Side-chain replacements in a minibinder against a PemK-like protein

Our target is a PemK-like protein from the Terrabacteria group: MHEPEVYDVWLMRVEFPDHPGVGKIRPVIVTRVEGDRVSGIVVKVTSVTTWNGPGDVPLLDWRQEGLYKPSVARCSQRFWFGDGDLLKYFGRLSLRDANDLDAGLDATGDIPPHRQSRP

Our starting design is a helical minibinder of 72 residues: MEEILRKLSNEQFSSFIDLLEQYKRNGTIDVREAMRIIRSVARSNGLSDSEMERYYRDMMEIVENQGGLFDD

The predicted pose of the binder on its target:
């Protein structure tokens, strides 16, 4: 299995904070990898492209990045991932999308990532 | 349950996305296409009949419970 790297696009089960143990499978982007090489932080990717918040980053090269429709990285919604949480590698951000992601992360800087619960 | 998703090639995953969108739109799916995906995974991974059945049930549970990969 490909080890996670920053700017990777992956499929992941993400749990909603108000429904512990209930999650949806969705694309995410790796923003940090811990020293164990199997855990880190991701941001949510969404196809709801009508938001214009400061942490919403349109992914201009979504086709080449392995996504199947126009997508936005929502830098305000961050999640820890652990070993086994990343399900399928889609690709890696283009340089321009990675630069835009970094700006979006800077704009939303102090938001703590959510932890996943496991049953 | 999510193991089936790890086993899909990119082409098989695109077909799986089509099933999710079909289910979201219609409340039903093309079962023949679902079985084609499972048989292809079984050939690539040497699955027994019982493993194929488990993967099919897991895939259908994901399809039925998932509101769409990007749906928030």

The site lies largely on the target's strands, which present hydrophobic L11, I25, L87 and F90 among basic R13, K24, R26 and K88. It also includes T46 and the loop residues S47, V48, Y68 and K69. Every structure and binding outcome we discuss is computed, not measured. Each trial starts from the best design so far, which we call the baseline.

Trial 1 combines I17L in the binder's second helix with Q66L in its fourth. The starting design has no reliable placement on the target, so we cannot say what either old residue touches. With these replacements, binding should weaken. The variant cannot be placed either, leaving no contacts to explain why, and we keep the starting design.

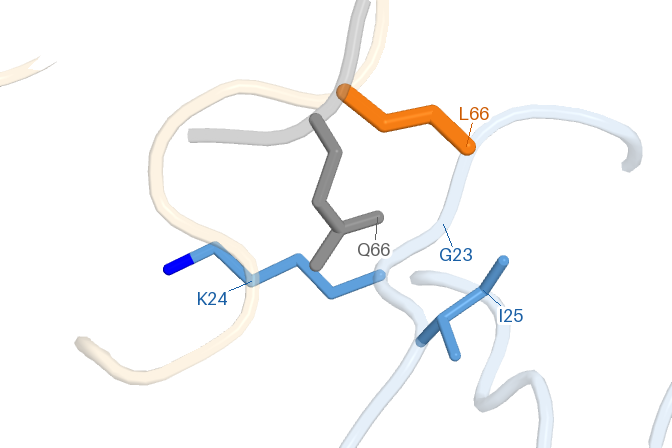
Q66L is shown near target G23, K24 and I25, with the old side chain gray, the new one orange and target residues blue. The close-ups each come from a single predicted structure, whose polar contacts are dashed; the description keeps to bonds found in a majority of the models.

Trial 2 makes L8M in the loop after the first helix, again with no known contacts beforehand. This binder is predicted to outbind the baseline, and we carry L8M forward. A definite pose now emerges, in which the backbone of M8 hydrogen-bonds to target K88. Flexible methionine may help the loop settle, though a backbone bond alone does not explain a side-chain preference.

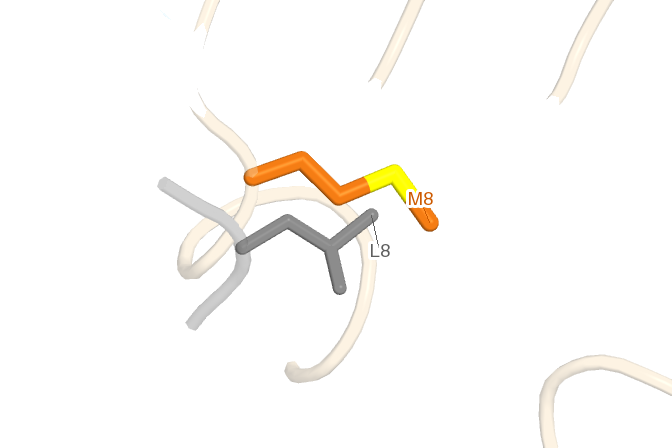
L8M is shown with no target residue close enough to draw.

Trial 3 makes F13D in the second helix, where phenylalanine nestles among target L11, Y68, K88 and F90. The variant's modelled hold is much weaker, so F13 stays. No dependable pose remains, probably because a short, charged aspartate cannot cover this largely nonpolar patch and is costly to shield from water.

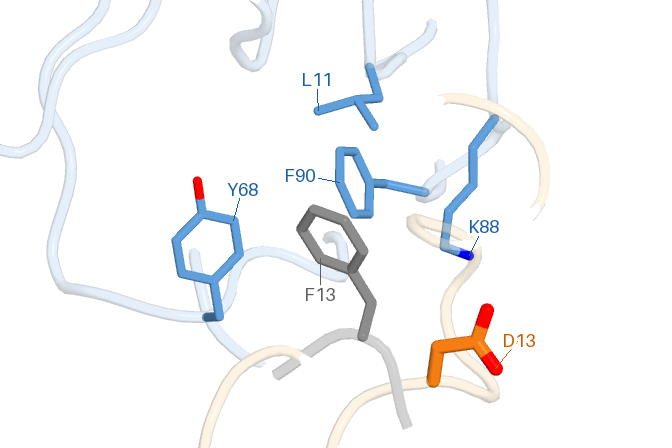
F13D is overlaid on the earlier pose, among target L11, Y68, K88 and F90.

Trial 4 makes L69I in the fourth helix, where leucine rests against target I25. The replacement is expected to make the binder less sticky, and we keep leucine. Isoleucine still meets I25, as does binder L5 now, while binder Q66 gains contact with target K24 and a hydrogen bond to the I25 backbone. However, binder N10 loses both its packing and its hydrogen bond with target F90. Branching nearer the backbone may nudge the binder toward one side of the site at the other's expense.

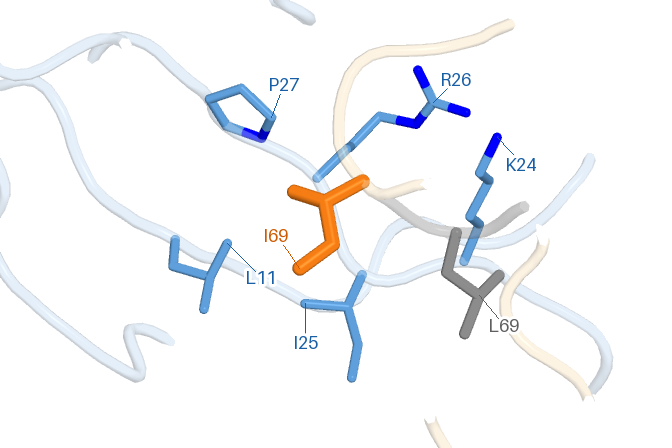
L69I is shown in the new pose with the old binder overlaid, near target L11, K24, I25, R26 and P27.

Trial 5 makes E21A in the second helix, at a glutamate that forms a salt bridge with target K69. The predicted complex is far looser, so E21 stays. The binder no longer has a clear position. Alanine cannot pair with lysine, which suggests that the charge pair helps anchor this helix.

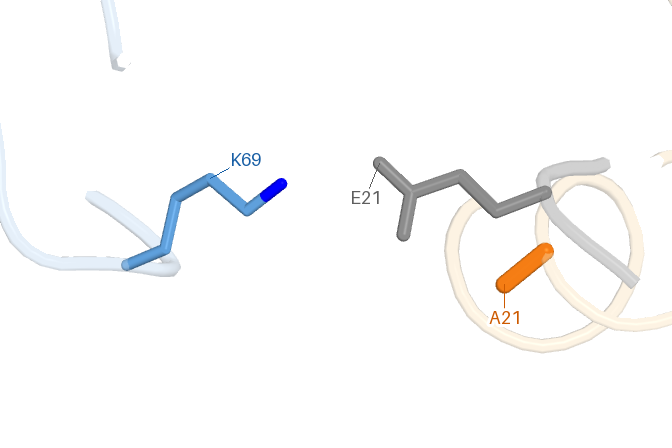
E21A is shown beside target K69.

Trial 6 pairs R6K in the first helix with G68H in the fourth. The arginine lies against target L87 and hydrogen-bonds to the backbones of L86 and L87, while the glycine only grazes target K24. The computed effect is favorable, and both replacements join the baseline. K6 keeps the L87 contact without those hydrogen bonds, and the H68 backbone bonds to target K24, although binder D71 loses its backbone bond to target R26. Replacing glycine may steady the fourth helix, but we cannot credit either change alone.

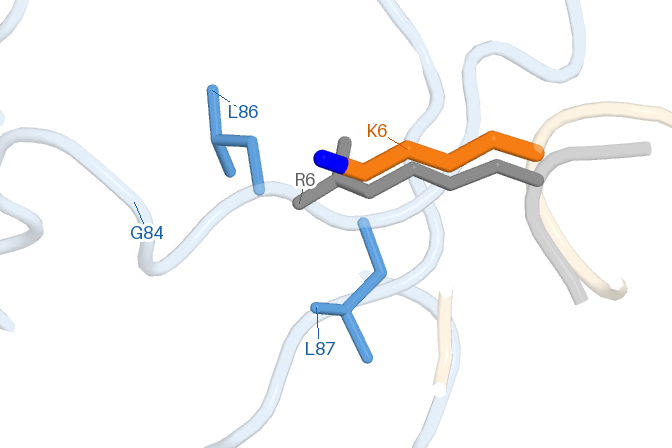
R6K is shown near target G84, L86 and L87.

Trial 7 makes F13I, at the ring that contacts target L11, Y68, K88 and F90. With isoleucine there, binding should weaken sharply, and the baseline stands. The variant finds no convincing pose. Hydrophobicity alone seems insufficient here, perhaps because a branched side chain lacks the reach and flat face of a ring.

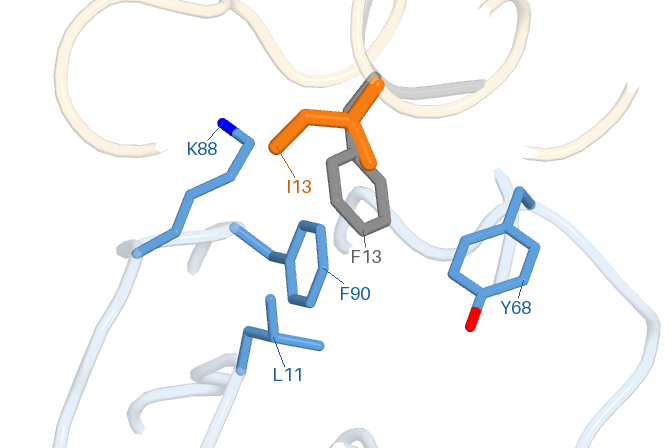
F13I is overlaid on the earlier pose, among target L11, Y68, K88 and F90.

Trial 8 combines M8H and L69E. The M8 backbone bonds to target K88, while L69 leans on target I25 and shares a backbone-to-backbone hydrogen bond with it. This binder is predicted to fall far short of the baseline, so we take neither replacement. Its placement becomes uncertain. A carboxylate against nonpolar I25 is a plausible cause, but histidine in the loop could also be responsible.

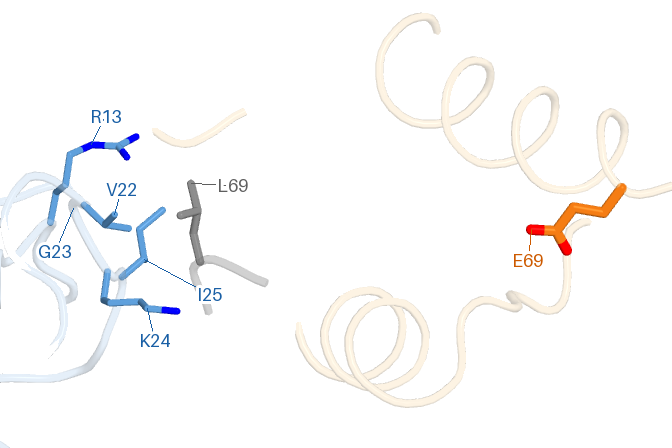
L69E is overlaid on the earlier pose, near target R13, V22, G23, K24 and I25.

Trial 9 makes F13Q, again at the ring lying among target L11, Y68, K88 and F90. The computed grip is far weaker, and we retain F13. There is no trustworthy pose to inspect. Glutamine is uncharged, but its flexible, polar side chain probably makes a poor substitute for aromatic packing.

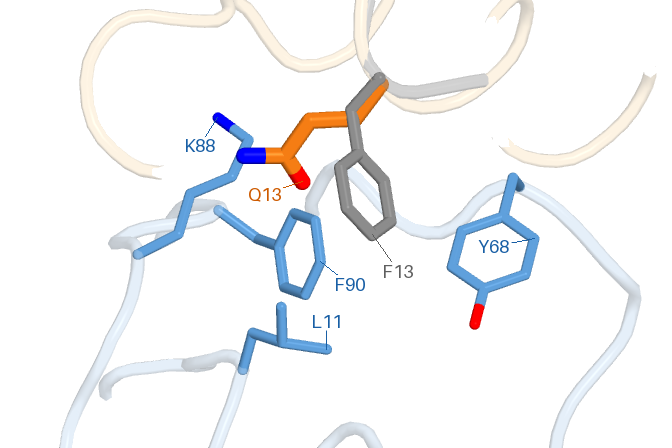
F13Q is overlaid on the earlier pose, among target L11, Y68, K88 and F90.

Trial 10 brings E2F, S14E, M35R and M52E together. E2, in the first helix, forms a salt bridge with target R13, and S14, in the second, brushes target Y68. The methionines, in the third and fourth helices, make no lasting target contact. The set renders the binder stickier in the prediction, and all four go forward. F2 now lies against target I25 and E14 against Y68, while R35 and E52 remain out of steady contact and M8 loses its bond to target K88. Added packing may outweigh the lost polar contacts, though no single replacement is isolated.

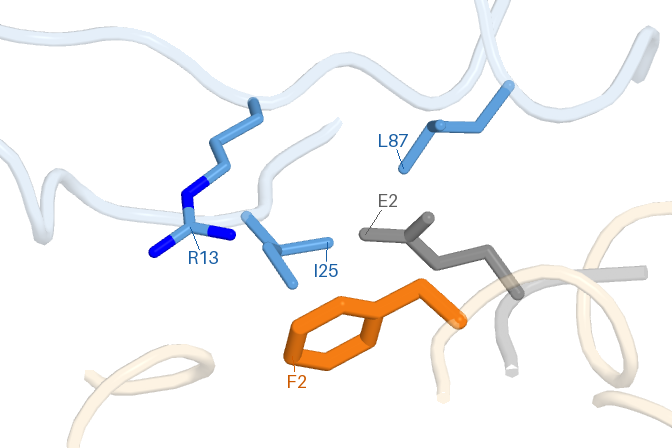
E2F is shown near target R13, I25 and L87.

Trial 11 makes M8E, at a loop residue that now only skims target K88. The complex is expected to be much looser, so methionine stays. Despite the nearby lysine, glutamate leaves the binder without a settled pose. Such a faint contact hardly explains the result, and methionine may matter more for the binder's own shape.

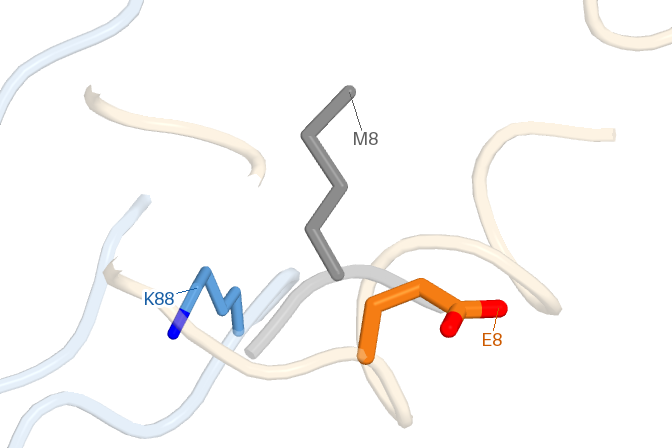
M8E is overlaid on the earlier pose, beside target K88.

Trial 12 makes F70Y at the end of the fourth helix, where phenylalanine touches target I25. The predicted effect is strongly unfavorable, and we keep F70. The binder shifts, with Y70 contacting target P27, V45, T46, S47, Y68 and K69 and bonding through its backbone to R26 and S47. Binder F2 reaches target L87, and binder K6 bonds to the backbone of target G84. But binder N10 lets go of target F90, binder F13 leaves target Y68, and the binder's own K24 approaches the like charge of target K69. The hydroxyl may be ill suited beside I25, prompting a move that costs more than it gains.

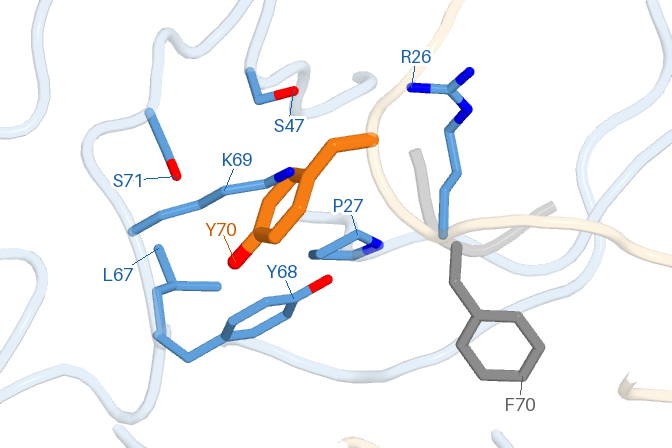
F70Y is shown in the new pose with the old binder overlaid, near target R26, P27, S47, Y68 and K69.

Trial 13 makes L5M in the first helix, where leucine has only glancing contact with target L11 and K88. Binding should stay about the same, and the baseline is unchanged. M5 settles against L11 and the M8 backbone regains its bond to K88, apparently without enough benefit to matter.

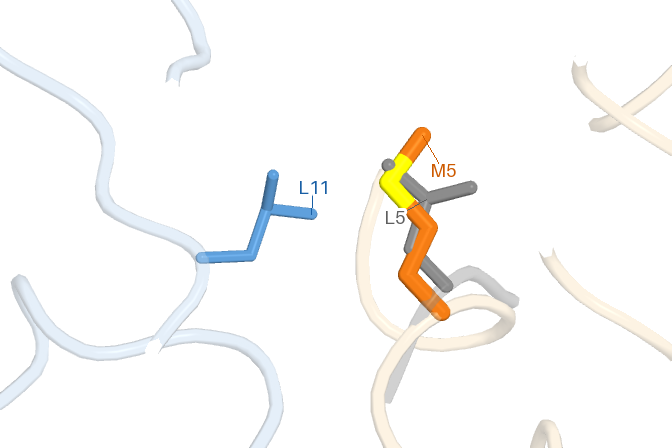
L5M is shown beside target L11.

Trial 14 makes L5F, at the same leucine on the fringe of target L11 and K88. This binder is predicted to outperform the baseline, and takes its place. F5 presses on L11, the M8 bond to K88 returns, and binder F2 gains contact with target L87. Since methionine also reaches L11, the advantage may come from the broader, stiffer ring and the way it seats the helix.

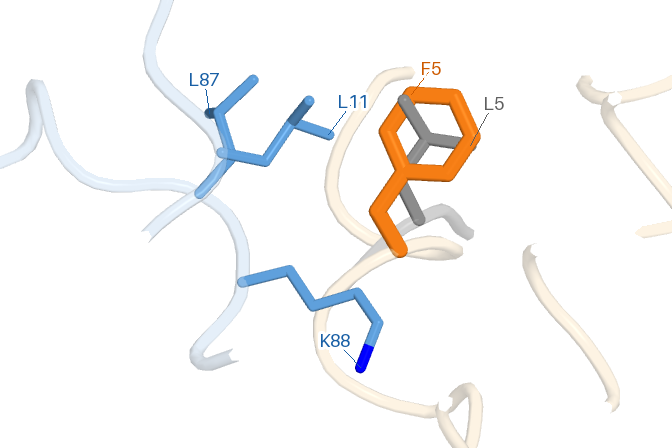
L5F is shown near target L11, L87 and K88.

Trial 15 makes E14L, where glutamate lies along target Y68. The modelled hold is essentially unchanged, so we keep E14. Leucine meets the same ring, suggesting that this contact depends more on side-chain carbons than on charge.

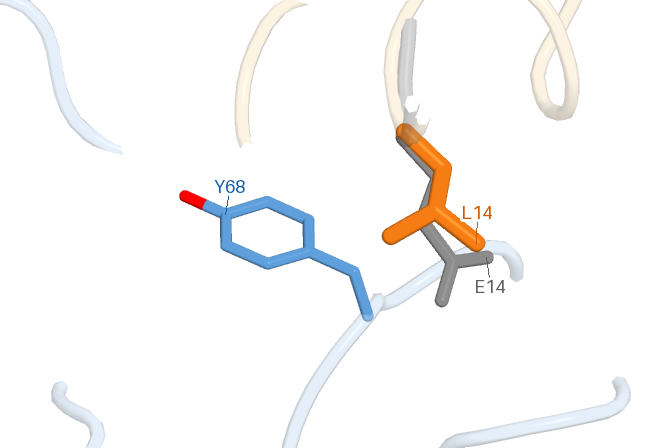
E14L is shown beside target Y68.

Trial 16 makes D72G at the binder's C-terminus. The aspartate hydrogen-bonds to target T46 and S47, including the S47 backbone, and touches T46 and V48. Glycine is expected to leave the binder less sticky, and D72 stays. G72 offers only backbone bonds to target R26 and T46, which probably cannot make up for the lost carboxylate and a floppier tail.

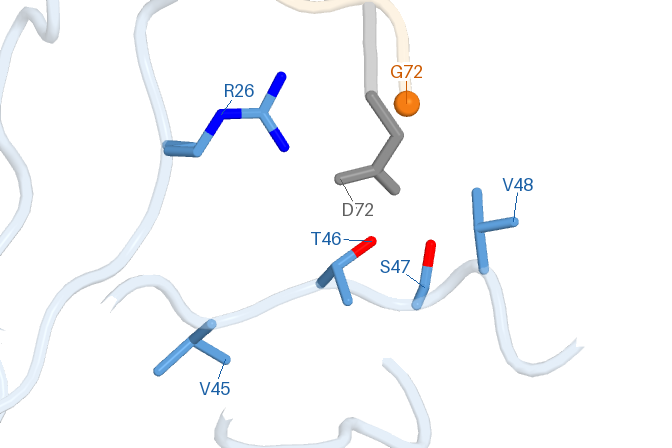
D72G is shown near target R26, V45, T46, S47 and V48.

Trial 17 pairs F13Y with D71E. F13 sits among target L11, Y68, K88 and F90, and D71, in the tail, again has a backbone bond to target R26. The predicted complex is looser, so neither is kept. Y13 loses Y68 but retains its other partners. E71 touches target K24 and R26 and forms a salt bridge with R26, while neighboring D72 loses its contacts with target T46 and the S47 backbone. The hydroxyl may disturb the ring's fit, or the new bridge may pull the tail aside; we cannot separate the two.

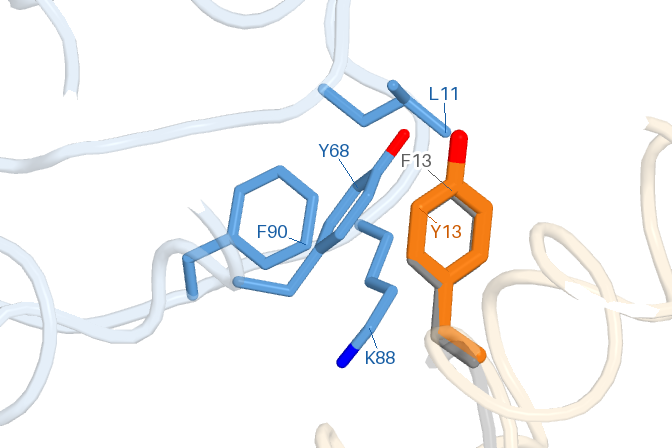
F13Y is shown among target L11, Y68, K88 and F90.

The best design overall comes from trial 14 and is predicted to bind far better than the start, with a well-defined interface. It carries E2F, L5F, R6K, L8M, S14E, M35R, M52E and G68H: MFEIFKKMSNEQFESFIDLLEQYKRNGTIDVREARRIIRSVARSNGLSDSEEERYYRDMMEIVENQGHLFDD

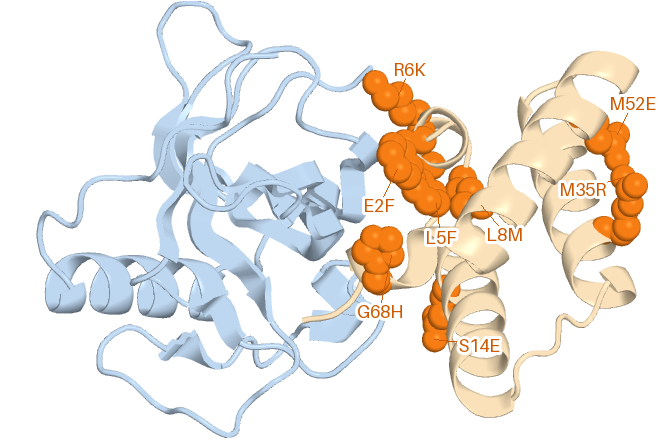
The whole final complex is shown with the target pale blue, the binder pale orange and side chains that differ from the start as orange spheres.

So what does this target want? The predictions favor hydrophobic cover for its strands: phenylalanine at binder position 13 against target L11, Y68, K88 and F90, another at position 5 against L11, and binder L69 and F70 against I25. Binder F2 extends that cover to target R13, I25 and L87, though its benefit is seen only alongside other replacements. Target Y68 also receives binder I17 and position 14, where glutamate and leucine serve about equally.

Around that core, the predictions favor methionine in the binder's loop at position 8, glutamate at 21 facing target K69, and aspartate at 72 for target T46 and S47. Binder N10 bonds to target K88 and F90, and the binder's backbone at 68, 69 and 71 bonds along target K24 to R26. The predictions argue against giving up the ring at 13, placing glutamate at 8, stripping the acids from 21 or 72, and even such modest changes as L69I and F70Y, whose new contacts come at the expense of existing ones.